User: Which surface of the target does the binder cover? The target is a C2 domain-containing protein from Poales, possibly just one domain of it.

Target sequence: MAQCNLGVEVVGAHDLMPKDRHGSACVCVELQFDGQKFRTSVKEKDLNPVWNEHFYFAISDLSDLPNMHLEACIYNVNKELHTRSFLGKVRIIGTSFVPRSEAVMMHYPLEKRGWFSRVKGELGMKVFLTDDP

Starting minibinder, 78 residues: MIITEEDKKIIREFLKNGQFDEFDDYANALFKRNGGLNKEIVKILIPILKSQIKKTEDPDKKEELEELLEIAEELLNQ

The two are predicted to dock like this:
Amino acid sequence: MAQCNLGVEVVGAHDLMPKDRHGSACVCVELQFDGQKFRTSVKEKDLNPVWNEHFYFAISDLSDLPNMHLEACIYNVNKELHTRSFLGKVRIIGTSFVPRSEAVMMHYPLEKRGWFSRVKGELGMKVFLTDDP
Amino acid sequence: MIITEEDKKIIREFLKNGQFDEFDDYANALFKRNGGLNKEIVKILIPILKSQIKKTEDPDKKEELEELLEIAEELLNQ
């Protein structure tokens, strides 16, 4: 059973830290795996965004999965400043990937990156191995 | 010396340019070199943050800087 791709459905996020003066944030998720990067669309002024967006990563070497991880970072995007600020991250180790038929949507608590991060909420994702996009 | 003048210059540039993620990463590297959270470094960062807040006109950027200052003050009071 060679599963050649990692599938990620970015479902949504909940209870995110506000980052603007109006008590909200404009939010996207950046995914990284095996040297590949994808981003969701930006959800304007929404601390409980819903994306339902699918991404597929090639897996260069299935036998190396135990040394790999998926990283999902959530950012507030400030279009006026052309900057972004960190809202939290999730790291999922390659040994936890399951086949598509066994995968369920999981809520991952968002983690800090450093001492100056303030992080709230969780990211909902479905992560699975597949031989199909 | 726990933090150099070059470190402070780099930090000021990150804060000026709204590169708050890079600021956090840089500050964490300074803490790691000094064995973890170091209140003397935090004491030095506070006036730097206050100065940048005063210089900043963009309200969204100013609010981010004010949040960073609040975090620094909380870390000092641990």

Advisor: Mainly the target's loop from Arg113 to Arg118, along with Phe86 on a strand. The binder's second, third and fourth helices gather around the loop's Trp115 and Phe116. All structures and binding effects here are computed, not measured. Each round is compared with the reference, the best design so far.

User: What do D21N and E74L do to the starting design?

Advisor: The pair is predicted to be harmful, so the reference stays. The binder's Asp21 forms a salt bridge with the target's Arg113 and a hydrogen bond to the Phe86 backbone, while binder Glu74 has no lasting contact. The variant yields no reliable pose. Losing the aspartate's charge is a plausible cause, though the mutations are not tested apart.

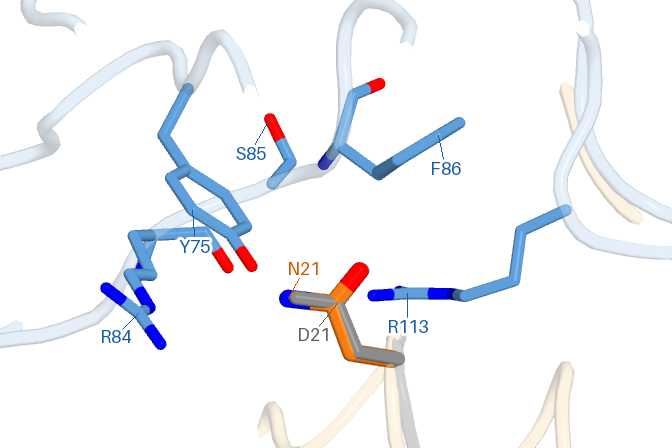
D21N, with the variant laid onto the earlier pose, shows the old side chain in gray, the new in orange, and target residues including Arg84, Phe86 and Arg113 in blue. In every panel, a dashed line is a polar contact in that particular model; the discussion ignores those that don't recur across predictions.

User: What about N28D alone?

Advisor: It is predicted to be harmless, with no gain, and is not kept. Binder Asn28 rests against the target's Gly114 and hydrogen-bonds to the Trp115 backbone, whereas aspartate only grazes them. Binder Asp24 gains a hydrogen bond to the Gly114 backbone, which may compensate.

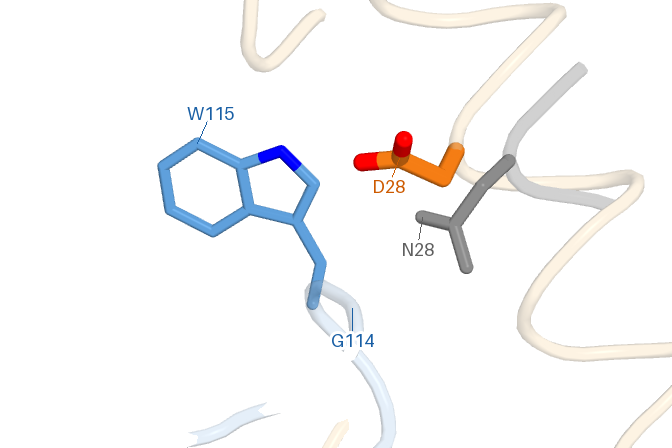
N28D is shown with the target's Gly114 and Trp115.

User: And G18S with D60K?

Advisor: The predicted effect is neutral, leaving the reference unchanged. Binder position 18 makes no steady contact either way, and position 60 only brushes the target's loop around Asp20 and Arg21, which may be why reversing its charge matters little. Binder Asn28 loses its hydrogen bond to target Trp115 at no evident cost.

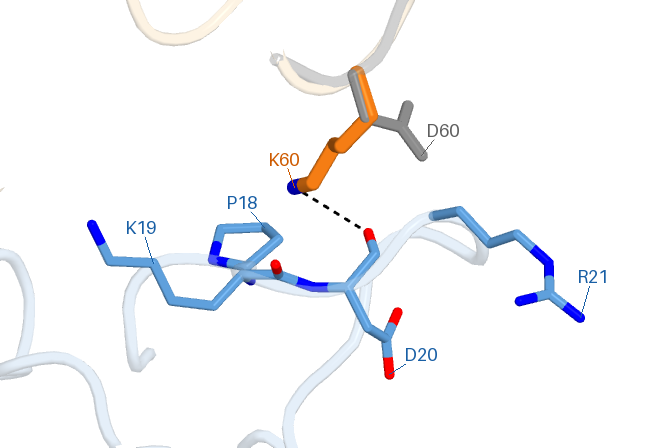
D60K is shown near the target's Lys19, Asp20 and Arg21, with the old binder laid onto the new pose.

User: How do F31I, D58N and E64H fare?

Advisor: They are computed to be strongly favorable, and the variant becomes the reference. Binder Ile31 sits against the target's Trp115 and Phe116, as phenylalanine does, while Asn58 and His64 touch the target only lightly. Elsewhere, binder Asp21 gains a salt bridge to target Arg84, binder Asp24 trades contacts with Gly114 and Phe116 for a salt bridge to Arg113, and binder Ile71 reaches Ser117. Better charge pairing may explain the gain, but no single mutation can take the credit.

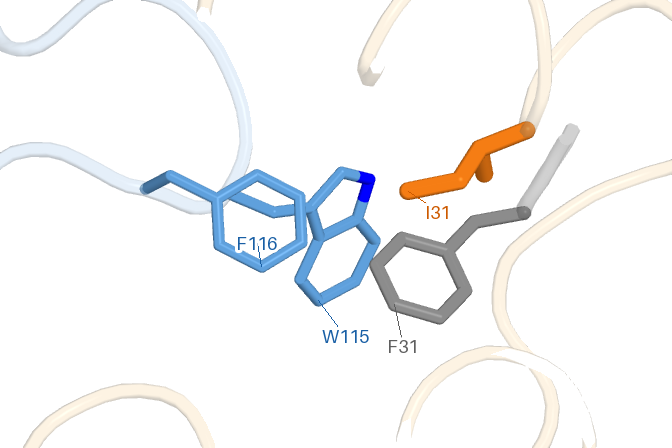
F31I is shown with the target's Trp115 and Phe116.

User: What happens with L49F?

Advisor: It is predicted to be helpful and is carried forward. Leu49, on the binder's third helix, has no steady contact, but phenylalanine reaches the target's Phe116. The larger ring probably fills space around that aromatic side chain. Binder Glu67 also comes to lie against target Arg118.

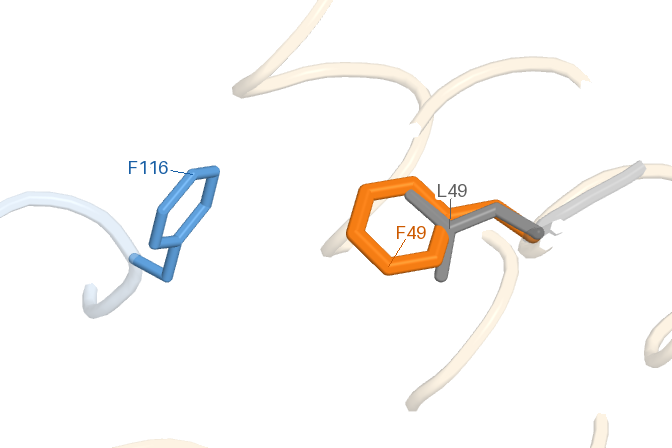
L49F is shown with the target's Phe116.

User: And L37M?

Advisor: This is computed to be neutral and is not adopted. In a binder loop, Leu37 contacts the target's Trp115, and the flexible methionine reaches Phe116 as well. However, binder Leu75 loses Phe116 and binder Glu67 loses Arg118, so the changes may cancel.

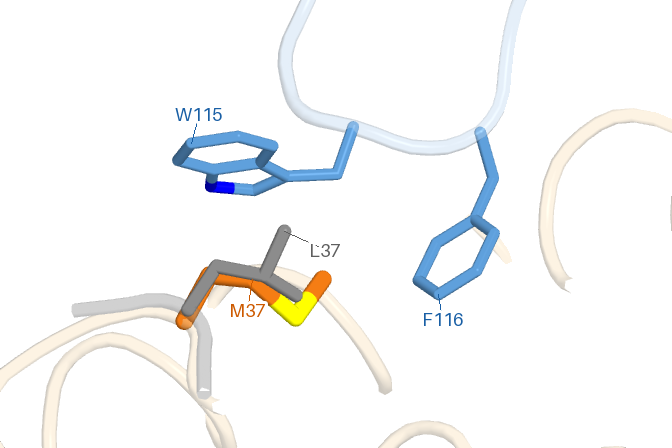
L37M is shown with the target's Trp115 and Phe116.

User: What comes of F23W, N28P and L68Y?

Advisor: The predicted effect is strongly negative, and the reference stands. Binder Phe23 nestles against the target's Phe116, but tryptophan makes no lasting contact. Binder Pro28 touches Trp115 yet lacks the asparagine's hydrogen bonds to the target backbone at Arg113 and Trp115. Binder Tyr68 contacts Phe116, as leucine does. The pose shifts, pulling binder Gly18 and Asp21 from their backbone hydrogen bonds with target Thr83 and Arg84. Extra bulk and a proline within a helix could both contribute.

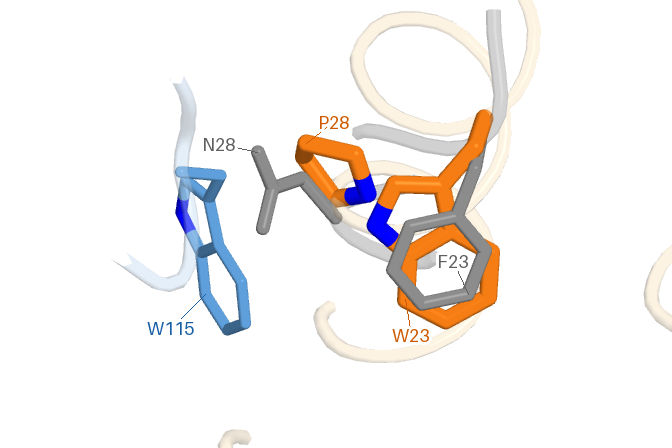
N28P and F23W are shown with the target's Trp115, with the old binder laid onto the new pose.

User: What does E13S do?

Advisor: It is predicted to make no real difference and is left out. Position 13, on the binder's first helix, has no steady target contact with either side chain. Binder Glu67 slips off target Arg118, apparently without cost.

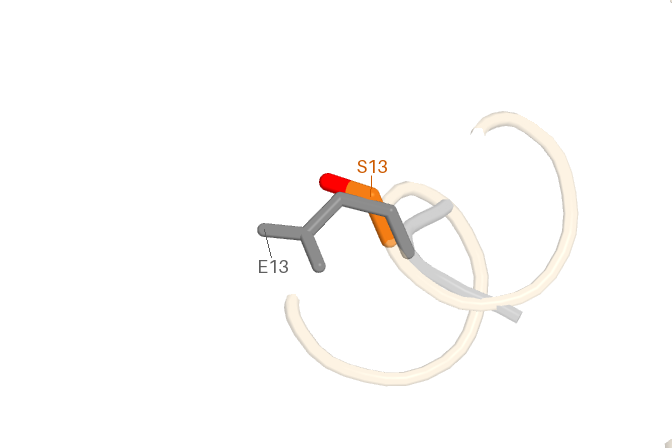
E13S is shown with no target residue close enough to draw.

User: How about D25L with N38F?

Advisor: Together they are computed to be favorable, giving a new reference. Binder Asp25 by now barely reaches the target's Arg113, while leucine lies against it, plausibly along the arginine's hydrocarbon stem. Binder Asn38 has no steady contact, whereas phenylalanine meets Trp115. Binder Asn28 and Lys32 also settle against Trp115 and Val42 against Phe116, although Leu37, Phe49 and Asn58 lose contacts. Broader nonpolar coverage of the target loop is a likely explanation.

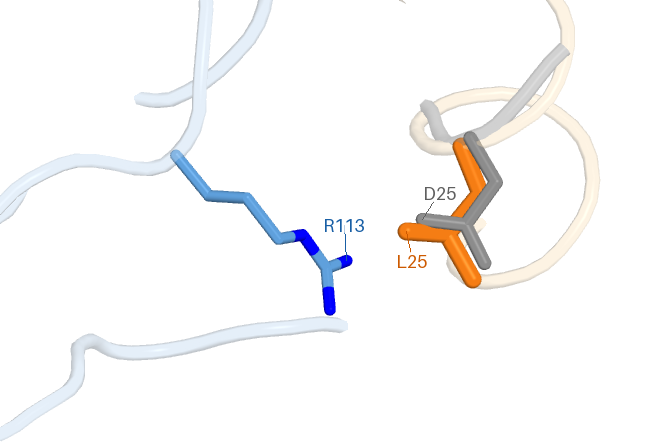
D25L is shown with the target's Arg113.

User: And Q19N, I31Y and L75E?

Advisor: That set is predicted to be harmful and is dropped. Binder position 19 grazes the target's Thr83 either way. Binder Tyr31 adds a hydrogen bond to Trp115 but gives up the isoleucine's contact with Phe116. Glutamate at binder position 75 hardly touches Trp115, which leucine covers, and binder Asn28 and Lys32 lose their packing there too. Polar groups may suit this aromatic patch poorly.

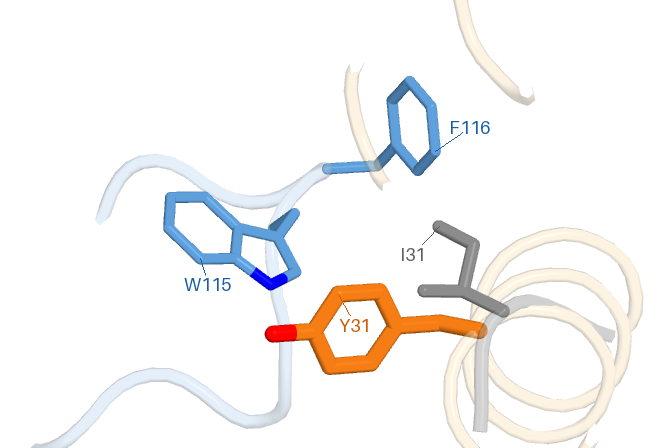
I31Y is shown with the target's Trp115 and Phe116.

User: What about G18R, F23D and F38L?

Advisor: They are computed to be strongly unfavorable, so the reference holds. In the reference, binder Gly18 hydrogen-bonds through its backbone to the target's Thr83, binder Phe23 meets Phe116, and binder Phe38 meets Trp115. The variant has no dependable pose. Putting a charge where a ring packs is a likely problem, but all three mutations alter contact positions.

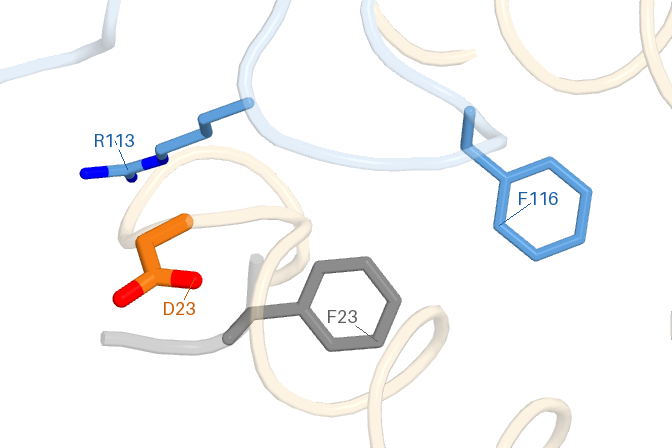
F23D is shown with the target's Arg113 and Phe116.

User: What is the outcome for D21L, N58L and D60N?

Advisor: The predicted effect is negative by a wide margin, and none is kept. Binder Leu21 lies against the target's Tyr75 and the strand from Arg84 to Phe86, but loses the aspartate's salt bridges to Arg84 and Arg113 and its backbone hydrogen bond with Arg84. Binder Asp60 by now forms a salt bridge with target Arg21, which asparagine cannot keep. Binder Leu58 gains contact with target Leu81. The added packing seemingly cannot replace the lost charge pairs.

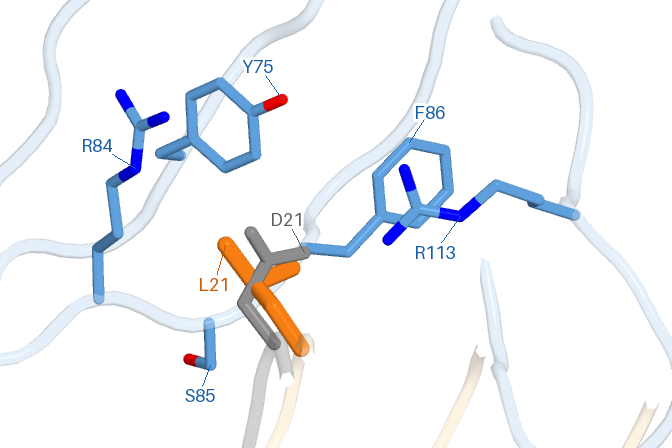
D21L is shown with the target's Tyr75, Arg84, Ser85, Phe86 and Arg113.

User: And D24P, E63R and I71L?

Advisor: These are predicted to be very harmful, and the reference is retained. Binder Pro24 touches the target's Phe116 but forfeits the aspartate's salt bridge with Arg113, and may distort the second helix. Binder Arg63 contacts target Asp20 and hydrogen-bonds to its backbone, where glutamate has no steady contact. Binder Leu71 keeps the isoleucine's contacts with Phe116, Ser117 and Arg118. Binder Asp60 also ends up near the like charge of target Glu80. The proline is the leading suspect, though it is not isolated.

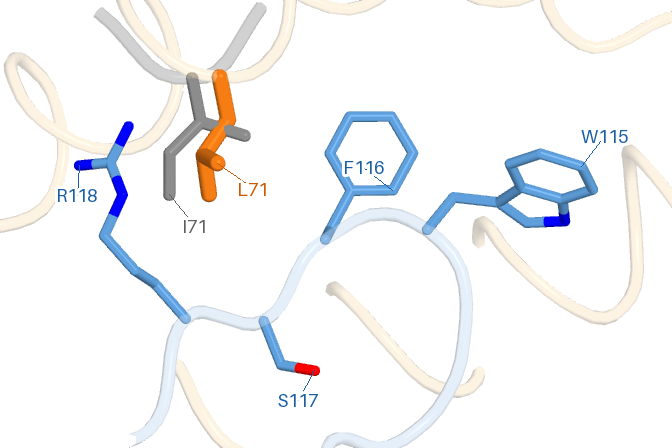
I71L is shown with the target's Trp115, Phe116, Ser117 and Arg118.

User: What do K61I, E63L and E73Q bring?

Advisor: Their predicted effect is positive, and all three join the reference. On the binder's fourth helix, Ile61 rests on the target's Leu81 as lysine does, offering it a wholly nonpolar partner. Leu63 gains contact with target Asp20, and removing the glutamate may ease repulsion there. Position 73 stays out of steady contact. The share of each mutation is unknown.

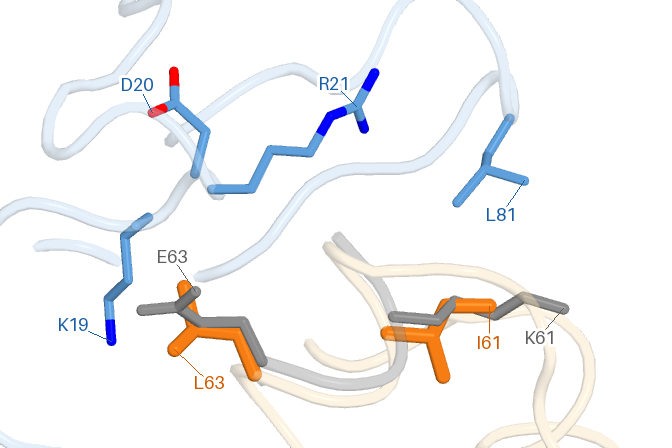
E63L and K61I are shown with the target's Lys19, Asp20, Arg21 and Leu81.

User: How about N28D, K32A and N58H?

Advisor: The combination is predicted to be harmless but no better, so it is set aside. Binder Asp28 keeps the hydrogen bond to the target's Trp115 backbone but loses the one to Arg113. Both it and Ala32 give up packing on Trp115. Binder His58 gains a hydrogen bond to target Glu80 and contact with Leu81, perhaps offsetting those losses.

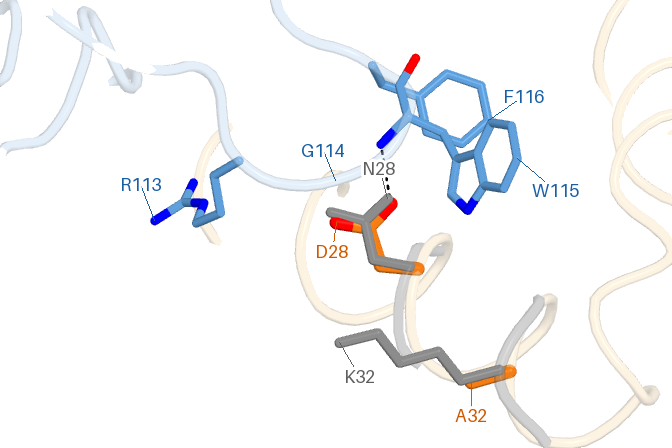
N28D and K32A are shown with the target's Arg113, Gly114, Trp115 and Phe116.

User: And F23P, I61V and E67M?

Advisor: They are computed to be markedly unfavorable and are discarded. Proline at binder position 23 loses the contact with the target's Phe116, as does binder Ile31. The shorter Val61 scarcely reaches target Leu81. Binder Met67 lies against target Arg118 but sacrifices the glutamate's salt bridge with Lys19. Any of these losses could matter.

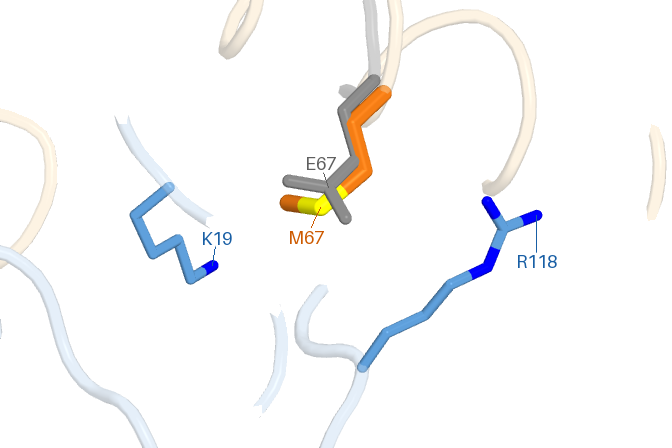
E67M is shown with the target's Lys19 and Arg118.

User: Which design is best overall?

Advisor: The reference carrying D25L, F31I, N38F, L49F, D58N, K61I, E63L, E64H and E73Q. It is predicted to be far better than the start, and its interface is modelled with confidence.

Final sequence: MIITEEDKKIIREFLKNGQFDEFDLYANALIKRNGGLFKEIVKILIPIFKSQIKKTENPDIKLHLEELLEIAQELLNQ

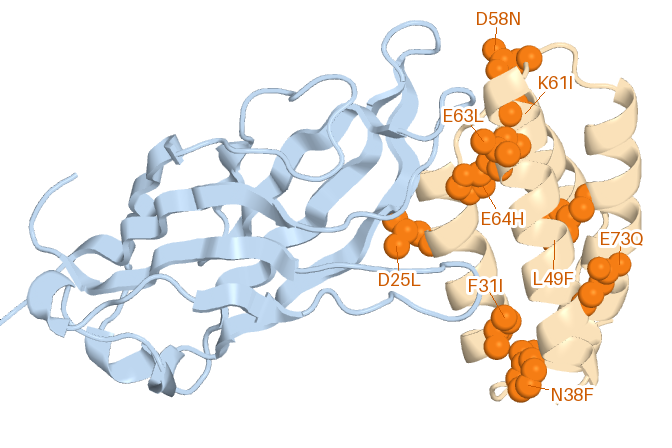
The whole final complex shows the target in pale blue, the binder in pale orange, and side chains that differ from the start as orange spheres.

User: What does this target want from a binder?

Advisor: The predictions favor a nonpolar cradle for the target's Trp115 and Phe116, built from binder Phe23, Ala27, Ile31, Phe38, Val42, Leu45, Ile71 and Leu75. Phenylalanine at binder position 49 is favored too, although its direct contact does not persist.

Around the cradle, they favor acidic binder residues facing the target's basic ones: Asp21 with Arg84 and Arg113, Asp24 with Arg113, Asp60 with Arg21, Glu67 with Lys19, and Glu70 and Glu74 with Arg118. Nonpolar side chains appear to suit binder positions 25, 61 and 63, and position 28 accepts asparagine or aspartate against the target's backbone.

The predictions argue against replacing binder Phe23, removing the charge of Asp21, putting proline in the second helix, or placing polar groups at binder positions 31 and 75. Each of those warnings comes from combined mutations, so the blame remains an inference.